Client: The target is a DUF2007 domain-containing protein from Bacteroidota: MESHYTRIYTGSMVIVQFLTLKLEEIGITPVIKEQNESGLDPKIYGGHLLQEIHVHNDELDKAVPVIQKTLAEMEA

The starting antibody Fv is: VH: QVQLQQWGAGLLKPSETLSLTCGVYGEEYIESLWSWVRQPPGKRLEWIGEINDSGSTNYHPSLKSRVTISLDMSKNQFSLNLTSVTAADTAVYFCARIRIAFILAMDPWGQGTLVTVSS VL: DIQMTQSPSFVSASVGDRVTITCRASQGISDYLAWYQQKPGKAPKLVIYAAKIRFSGVPSRFSGSGSGTEFTLTISSLQPEDFATYYCQHSYSLYSFGQGTKLEIK

Predicted starting complex, target first:
């Protein structure tokens, strides 16, 4: 675990790219990591095709609402 | 917002098959799993199983021989069948969406259905 | 099989109090932990996911912490609407829930 970073999203590359743009609009440059089967069964979750968005812990309170609002709007 | 609504018969005799359906309302653009969870009266929640959009399933080992979860994409519904019920299967049954994005946390949940198996 | 043990099982507290609930996993589960609030007759509602991330719409008085085997849910200033039973849930290897902590408001 990165001691100063928190994973705030896991999902497809397309959604990760979109969320990254939203974070950059508020001045946050996230770290994007490939999820190499860690913790998830690839038969069900597609683990090696997923990406993770990580942000510094100091940015967490600002970043999380952007992620959650954006995801909620995509369900409208 | 995605919403879940569930239905099915709530009173069964021993040896019958429990059958519940959960309807998914709202547009979904992000991968999710569709699950069933039960709660016996006064006890903790127990995950039963899940199904993904491709039809792949995973079941709690103690229930695997009796449980089937199915997905009907044309109706945006998924279902639970639990065969050979006994009084031990009496519980409130919930459907719930499992979010990969939220590290497999569950949101939203259906309203719950009390299933009573007569003794 | 990963067992989740919550403590305490029961809390009686006053409005304005700080309440801390602990969840312990029988083996390491990284940050694969969620907290739920359940009121009588209702479905659970998601409060915290990934051990420490507050879900949308959850008041800021709720916070989560921990990783590995020990996790806490803290309510910094208890409100009357916080009366409920709270459950932790791991998602590290399948899913299981803690036995719950019932929180009553004096």
């Amino acid at each position: 675990m990165e001691s100063h970073y928190t994973r705030i999203y896991t999902g497809s590359m397309v959604i990760v790219q979109f969320l990254t743009l939203k974070l950059e609009e508020i001045g946050i440059t996230p770290v994007i990591k490939e999820q190499n089967e860690s913790g998830l069964d690839p038969k069900i979750y597609g683990g090696h095709l997923l990406q993770e968005i990580h942000v510094h812990n100091d940015e967490l309170d600002k970043a999380v609402p952007v992620i959650q609002k954006t995801l909620a709007e995509m369900e409208a | 917002q995605v919403q879940l609504q569930q239905w099915g018969a709530g009173l069964l005799k021993p040896s019958e098959t429990l059958s519940l359906t959960c309807g998914v309302y709202g547009e979904e653009y992000i991968e999710s799993l569709w699950s069933w969870v039960r709660q016996p009266p006064g006890k903790r929640l127990e995950w039963i199983g899940e199904i993904n959009d491709s039809g792949s399933t995973n079941y709690h080992p103690s229930l695997k021989s009796r449980v089937t979860i199915s997905l009907d994409m044309s109706k945006n519904q998924f279902s639970l069948n639990l065969t050979s019920v006994t009084a031990a299967d009496t519980a409130v049954y919930f459907c719930a969406r499992i979010r990969i994005a939220f590290i497999l946390a569950m949101d939203p949940w259906g309203q719950g259905t009390l299933v009573t198996v007569s003794s | 099989d990963i067992q989740m043990t919550q403590s305490p099982s029961f809390v009686s507290a006053s409005v304005g109090d700080r309440v801390t609930i602990t969840c312990r996993a029988s083996q390491g589960i990284s940050d694969y932990l969620a907290w739920y609030q359940q009121k009588p007759g209702k479905a659970p509602k998601l409060v915290i996911y990934a051990a420490k991330i507050r879900f949308s719409g959850v008041p800021s008085r709720f916070s989560g912490s921990g990783s590995g085997t020990e996790f806490t849910l803290t309510i910094s200033s208890l409100q009357p609407e916080d009366f409920a039973t709270y459950y932790c849930q791991h998602s590290y290897s399948l899913y299981s829930f803690g036995q719950g902590t019932k929180l009553e408001i004096k």

Where do they meet?

Consultant: The site spans the target's strand residues T6 to G11, the stretch from E37 to Y45, and a helical face bearing V64, Q68, L71 and E75. Numbering is sequential along each chain, and antibody residues are marked heavy or light. Every structure and binding effect here is a computed prediction, not a measurement. Each step is compared with the reference, the best design so far.

Client: What does light L94G do?

Consultant: Predicted affinity is essentially unchanged. Neither leucine nor glycine holds a lasting target contact at this CDR-L3 position, so the side chain seems dispensable.

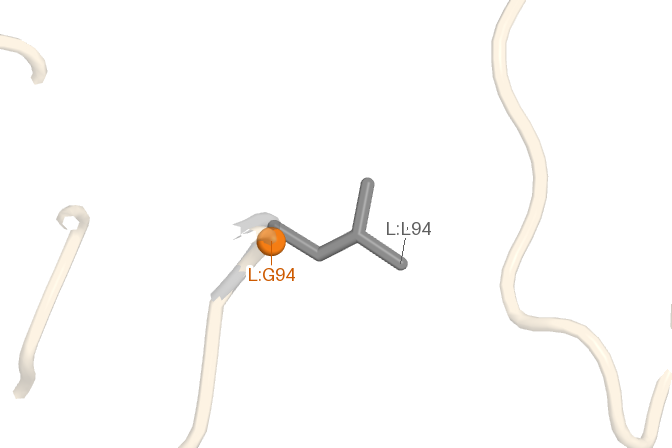
Light L94G, with no target residue near enough to draw; close-ups show old side chains in gray, new ones in orange and target residues in blue. The close-ups each come from a single predicted structure, whose polar contacts are dashed; the discussion ignores those that don't recur across predictions.

Client: And light D31K?

Consultant: Predicted affinity falls sharply. Light D31 in CDR-L1 forms a salt bridge with the target's R7, whereas the lysine variant finds no reliable binding mode. Putting a positive charge beside arginine probably turns attraction into repulsion.

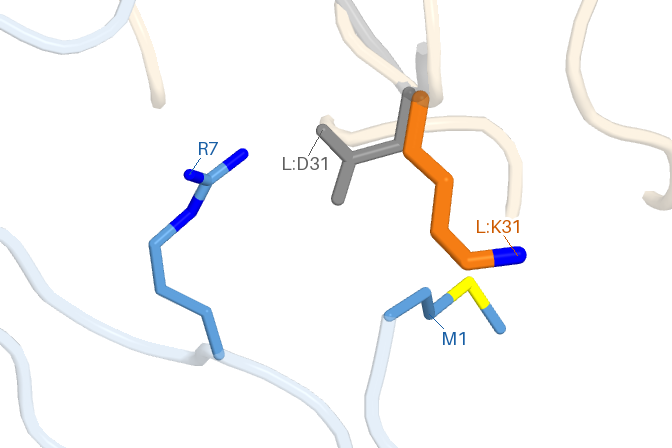
Light D31K, overlaid on the earlier design's pose, with target M1 and R7.

Client: What about heavy E27K/T57D?

Consultant: The calculation has no real preference. Heavy 27 in CDR-H1 only grazes the target around E75 and A76 with either charge, and heavy 57 in CDR-H2 stays out of contact.

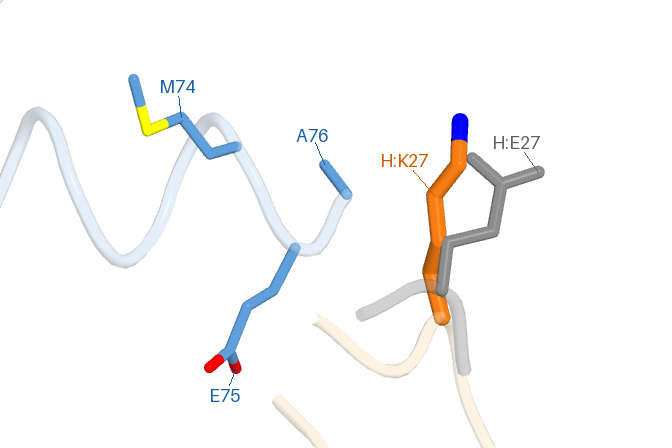
Heavy E27K with target M74, E75 and A76.

Client: How does heavy I30L fare?

Consultant: It is level by the score. Heavy I30 in CDR-H1 rests against the target's L71, and leucine loses that contact. New contacts elsewhere, including light Y32 with the target's R7, may compensate.

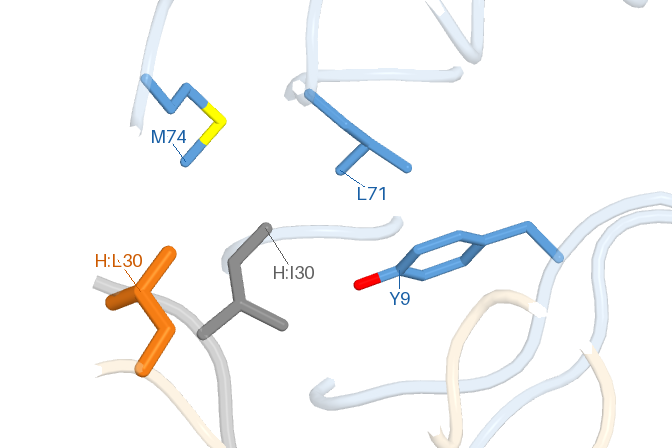
Heavy I30L with target Y9, L71 and M74.

Client: And light I53Y?

Consultant: It is strongly disfavored by the calculation. Light I53 in CDR-L2 nestles against the target's I8 and V64; with tyrosine, no convincing complex emerges. The ring is probably too bulky for this hydrophobic spot between strand and helix.

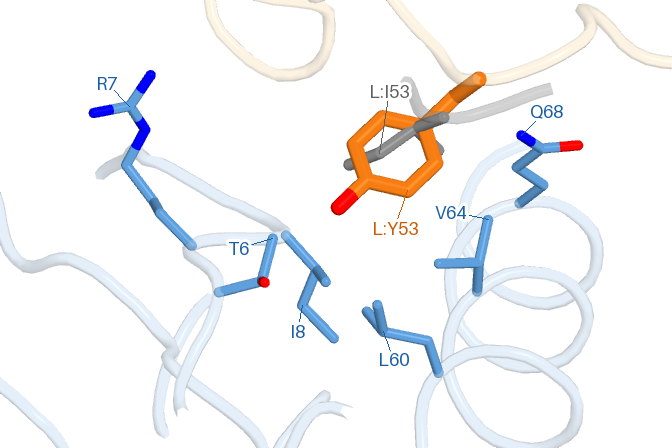
Light I53Y with target T6, R7, I8, L60, V64 and Q68.

Client: What happens with heavy I30L/N58Y?

Consultant: Predicted affinity holds steady. This time leucine reaches the target's L71 and E75, hydrogen bonding to E75 through its backbone. Heavy 58 in CDR-H2 trades packing on the target's I44 for a glancing touch on K43, and heavy Y29, N52 and F102 lose contacts. Gains and losses may cancel.

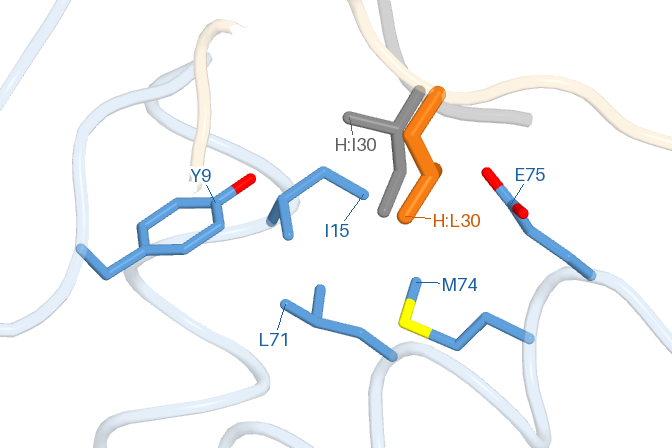
Heavy I30L with target Y9, I15, L71, M74 and E75.

Client: What of heavy R99Q?

Consultant: It is predicted to bind about as tightly. Glutamine gives up this CDR-H3 arginine's salt bridge with the target's E75. Heavy R97 also pairs with E75, which may make the second bridge expendable.

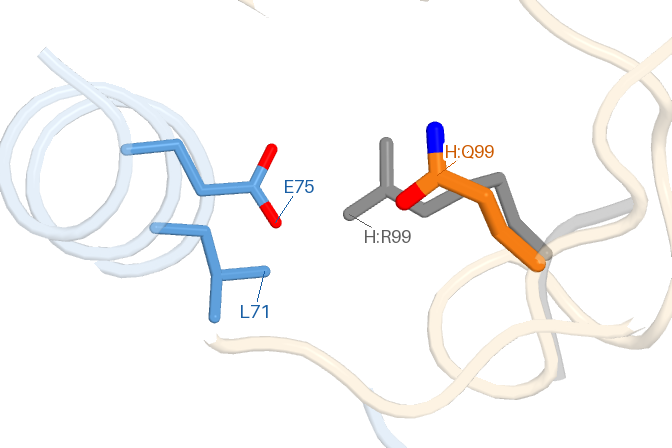
Heavy R99Q with target L71 and E75.

Client: And heavy E28Y?

Consultant: Predicted affinity rises, and this becomes the reference. The CDR-H1 glutamate has no stable contact, while tyrosine lies against the target's E75, and the backbones of heavy Y29 and I30 gain hydrogen bonds to that residue. Replacing an acid near an acid with a ring plausibly lets the loop settle closer.

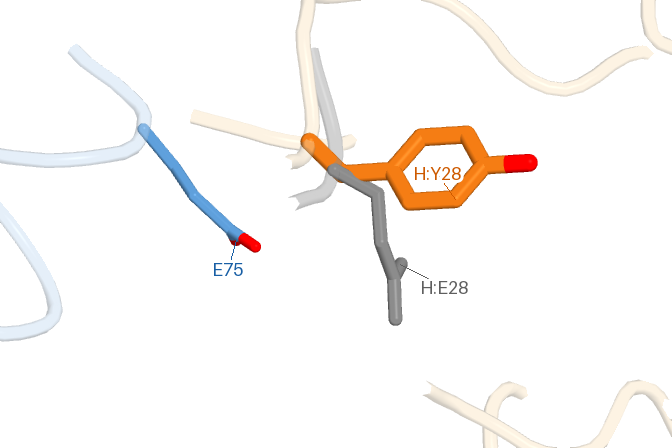
Heavy E28Y with target E75.

Client: How about heavy L33Q with light D31V?

Consultant: The pair is predicted to bind far more weakly. Heavy L33 in CDR-H1 covers the target's hydrophobic I44, but polar glutamine only skims K43 and Y45. Valine at light 31 forfeits the salt bridge to the target's R7. Either substitution could be responsible, or both.

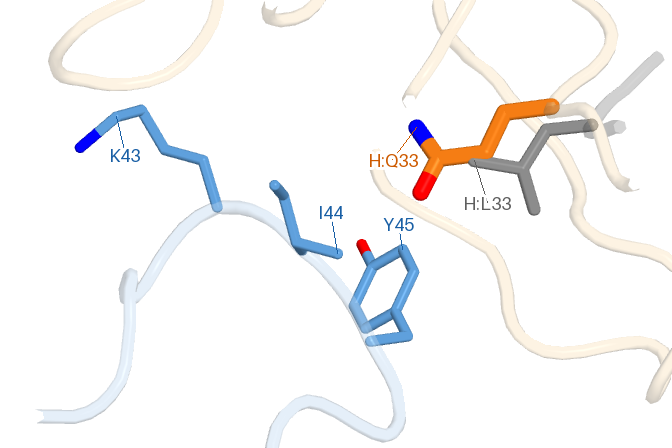
Heavy L33Q with target K43, I44 and Y45.

Client: What does light K52Q/S56H do?

Consultant: Predicted affinity decreases. In CDR-L2, light K52 packs against and hydrogen bonds to the target's T6, which glutamine hardly reaches. Histidine at light 56 keeps the backbone hydrogen bond to the target's Q68 and adds packing. Losing lysine looks the likelier cause, though it is not isolated.

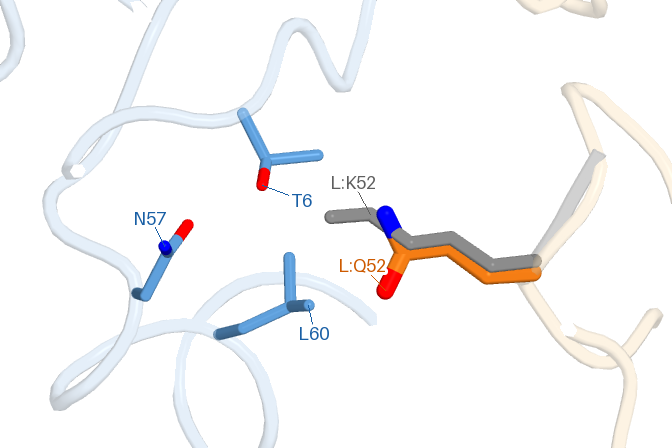
Light K52Q with target T6, N57 and L60.

Client: And heavy E50I/T57D?

Consultant: This pair is superior by the score, so both substitutions enter the reference. Heavy E50 in CDR-H2 merely brushes the target's I44, whereas isoleucine packs against it, matching one nonpolar surface with another. Heavy 57 still touches nothing, which suggests E50I supplies the gain, although neither is tried alone.

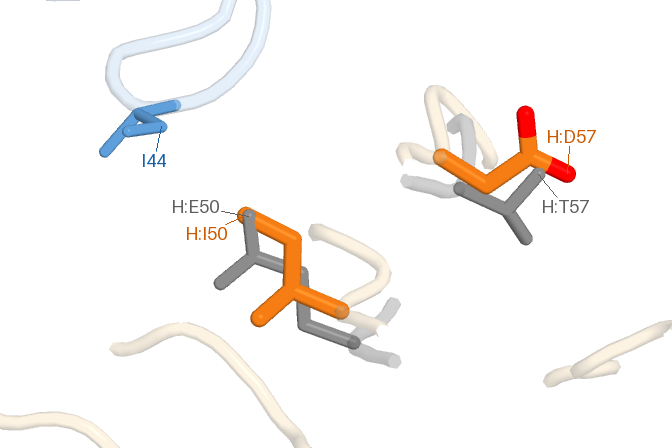
Heavy E50I/T57D with target I44.

Client: What about heavy I103V with light K52W?

Consultant: The calculation disfavors it. Valine in CDR-H3 leans on the target's R7 as isoleucine does. Tryptophan contacts the target's T6 and L60 but loses lysine's hydrogen bond, and light I53 slips off the target's I8. The large ring may disturb CDR-L2, though valine could contribute too.

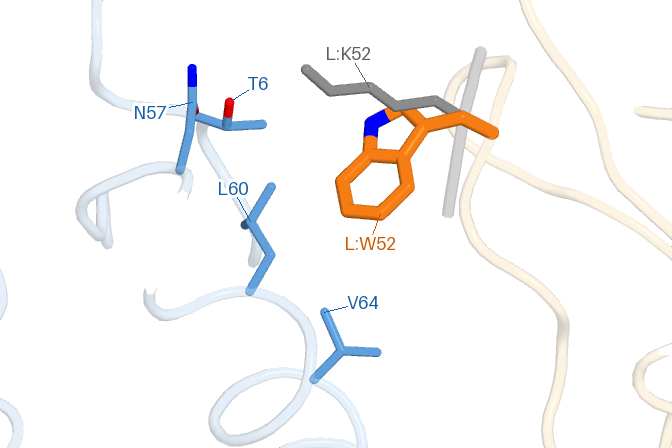
Light K52W with target T6, N57, L60 and V64.

Client: And heavy I103E?

Consultant: Predicted affinity barely moves. Glutamate keeps the packing on the target's R7, adding a salt bridge to it and a hydrogen bond to T10, while light Y32 loses its hydrogen bond to R7. The cost of stripping water from a charge may offset the new bonds.

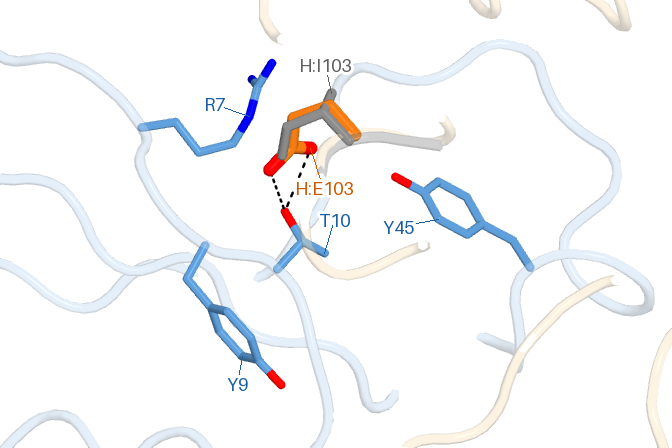
Heavy I103E with target R7, Y9, T10 and Y45.

Client: How does heavy E31Y with light S93R fare?

Consultant: It ties with the reference by the score. Heavy 31 in CDR-H1 exchanges hydrogen bonds with the target's S12 for packing on Y45 and H48. Light 93 in CDR-L3 goes from grazing the target's G39 to hydrogen bonding with the backbone from S38 to L40. Heavy I30, however, loses its bond to E75, and heavy K64 nears the target's like-charged K43, so the changes may balance out.

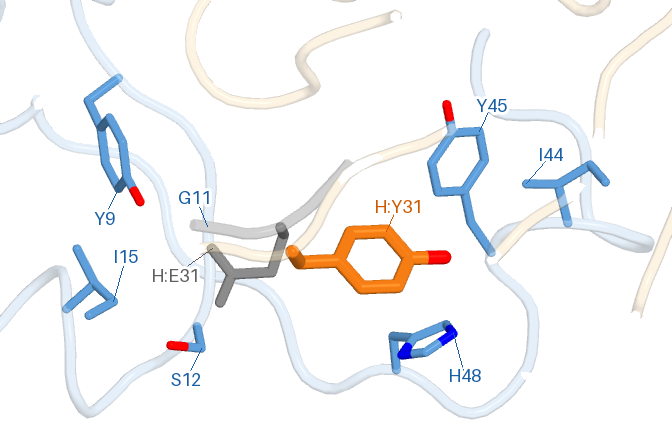
Heavy E31Y with target Y9, G11, S12, I15, I44, Y45 and H48.

Client: And heavy I103S?

Consultant: It is predicted to bind more tightly and becomes the reference. Serine replaces packing on the target's R7 with a hydrogen bond, and heavy A101 gains a backbone hydrogen bond with the target's T10, although light Y32 and heavy Q1 lose bonds. A small, uncharged polar residue may let CDR-H3 approach the strand without the cost of burying glutamate.

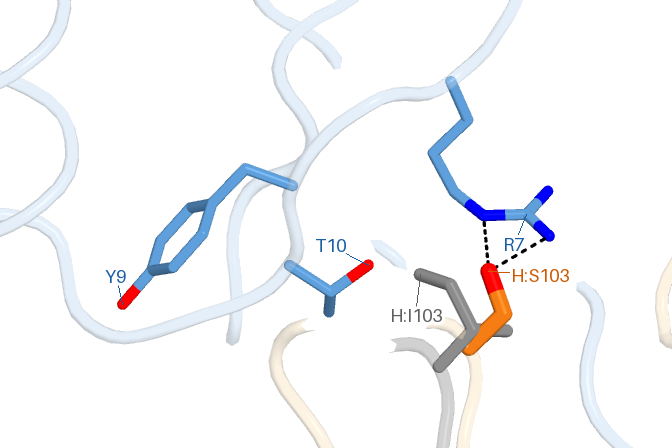
Heavy I103S with target R7, Y9 and T10.

Client: Which design is best overall?

Consultant: The one carrying heavy E28Y/E50I/T57D/I103S, with the light chain unchanged. Its predicted affinity is far above the start's, and its interface is modelled with confidence: VH: QVQLQQWGAGLLKPSETLSLTCGVYGEYYIESLWSWVRQPPGKRLEWIGIINDSGSDNYHPSLKSRVTISLDMSKNQFSLNLTSVTAADTAVYFCARIRIAFSLAMDPWGQGTLVTVSS VL: DIQMTQSPSFVSASVGDRVTITCRASQGISDYLAWYQQKPGKAPKLVIYAAKIRFSGVPSRFSGSGSGTEFTLTISSLQPEDFATYYCQHSYSLYSFGQGTKLEIK

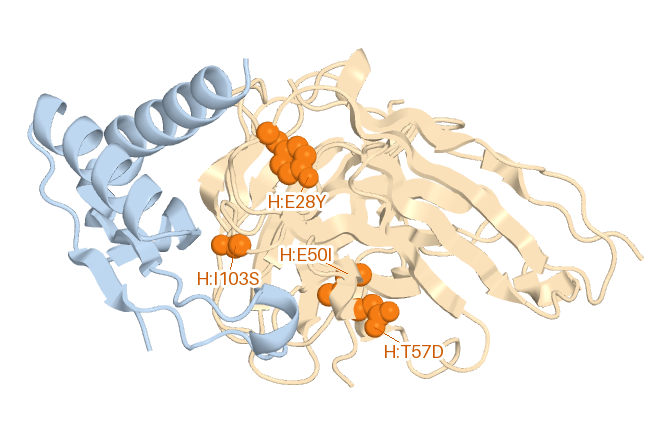
The whole final complex, with the target pale blue, the binder pale orange and side chains that differ from the start as orange spheres.

Client: So what does this target want from a binder?

Consultant: Around the target's R7, the predictions favor an acid at light 31 and a small hydroxyl at heavy 103. At the target's I44 they favor aliphatic side chains at heavy 33 and 50, on evidence from paired substitutions. The target's E75 suits tyrosine at heavy 28, backbone hydrogen bonds from CDR-H1 and the retained heavy R97. In CDR-L2, they favor isoleucine at light 53 against the target's I8 and V64, and probably lysine at light 52 for T6.

They argue against a positive charge at light 31, a bulky ring at light 53 and, less certainly, a polar residue at heavy 33. Extra charge pairing is no guarantee: adding a salt bridge at heavy 103 or removing one at heavy 99 leaves predicted affinity about the same.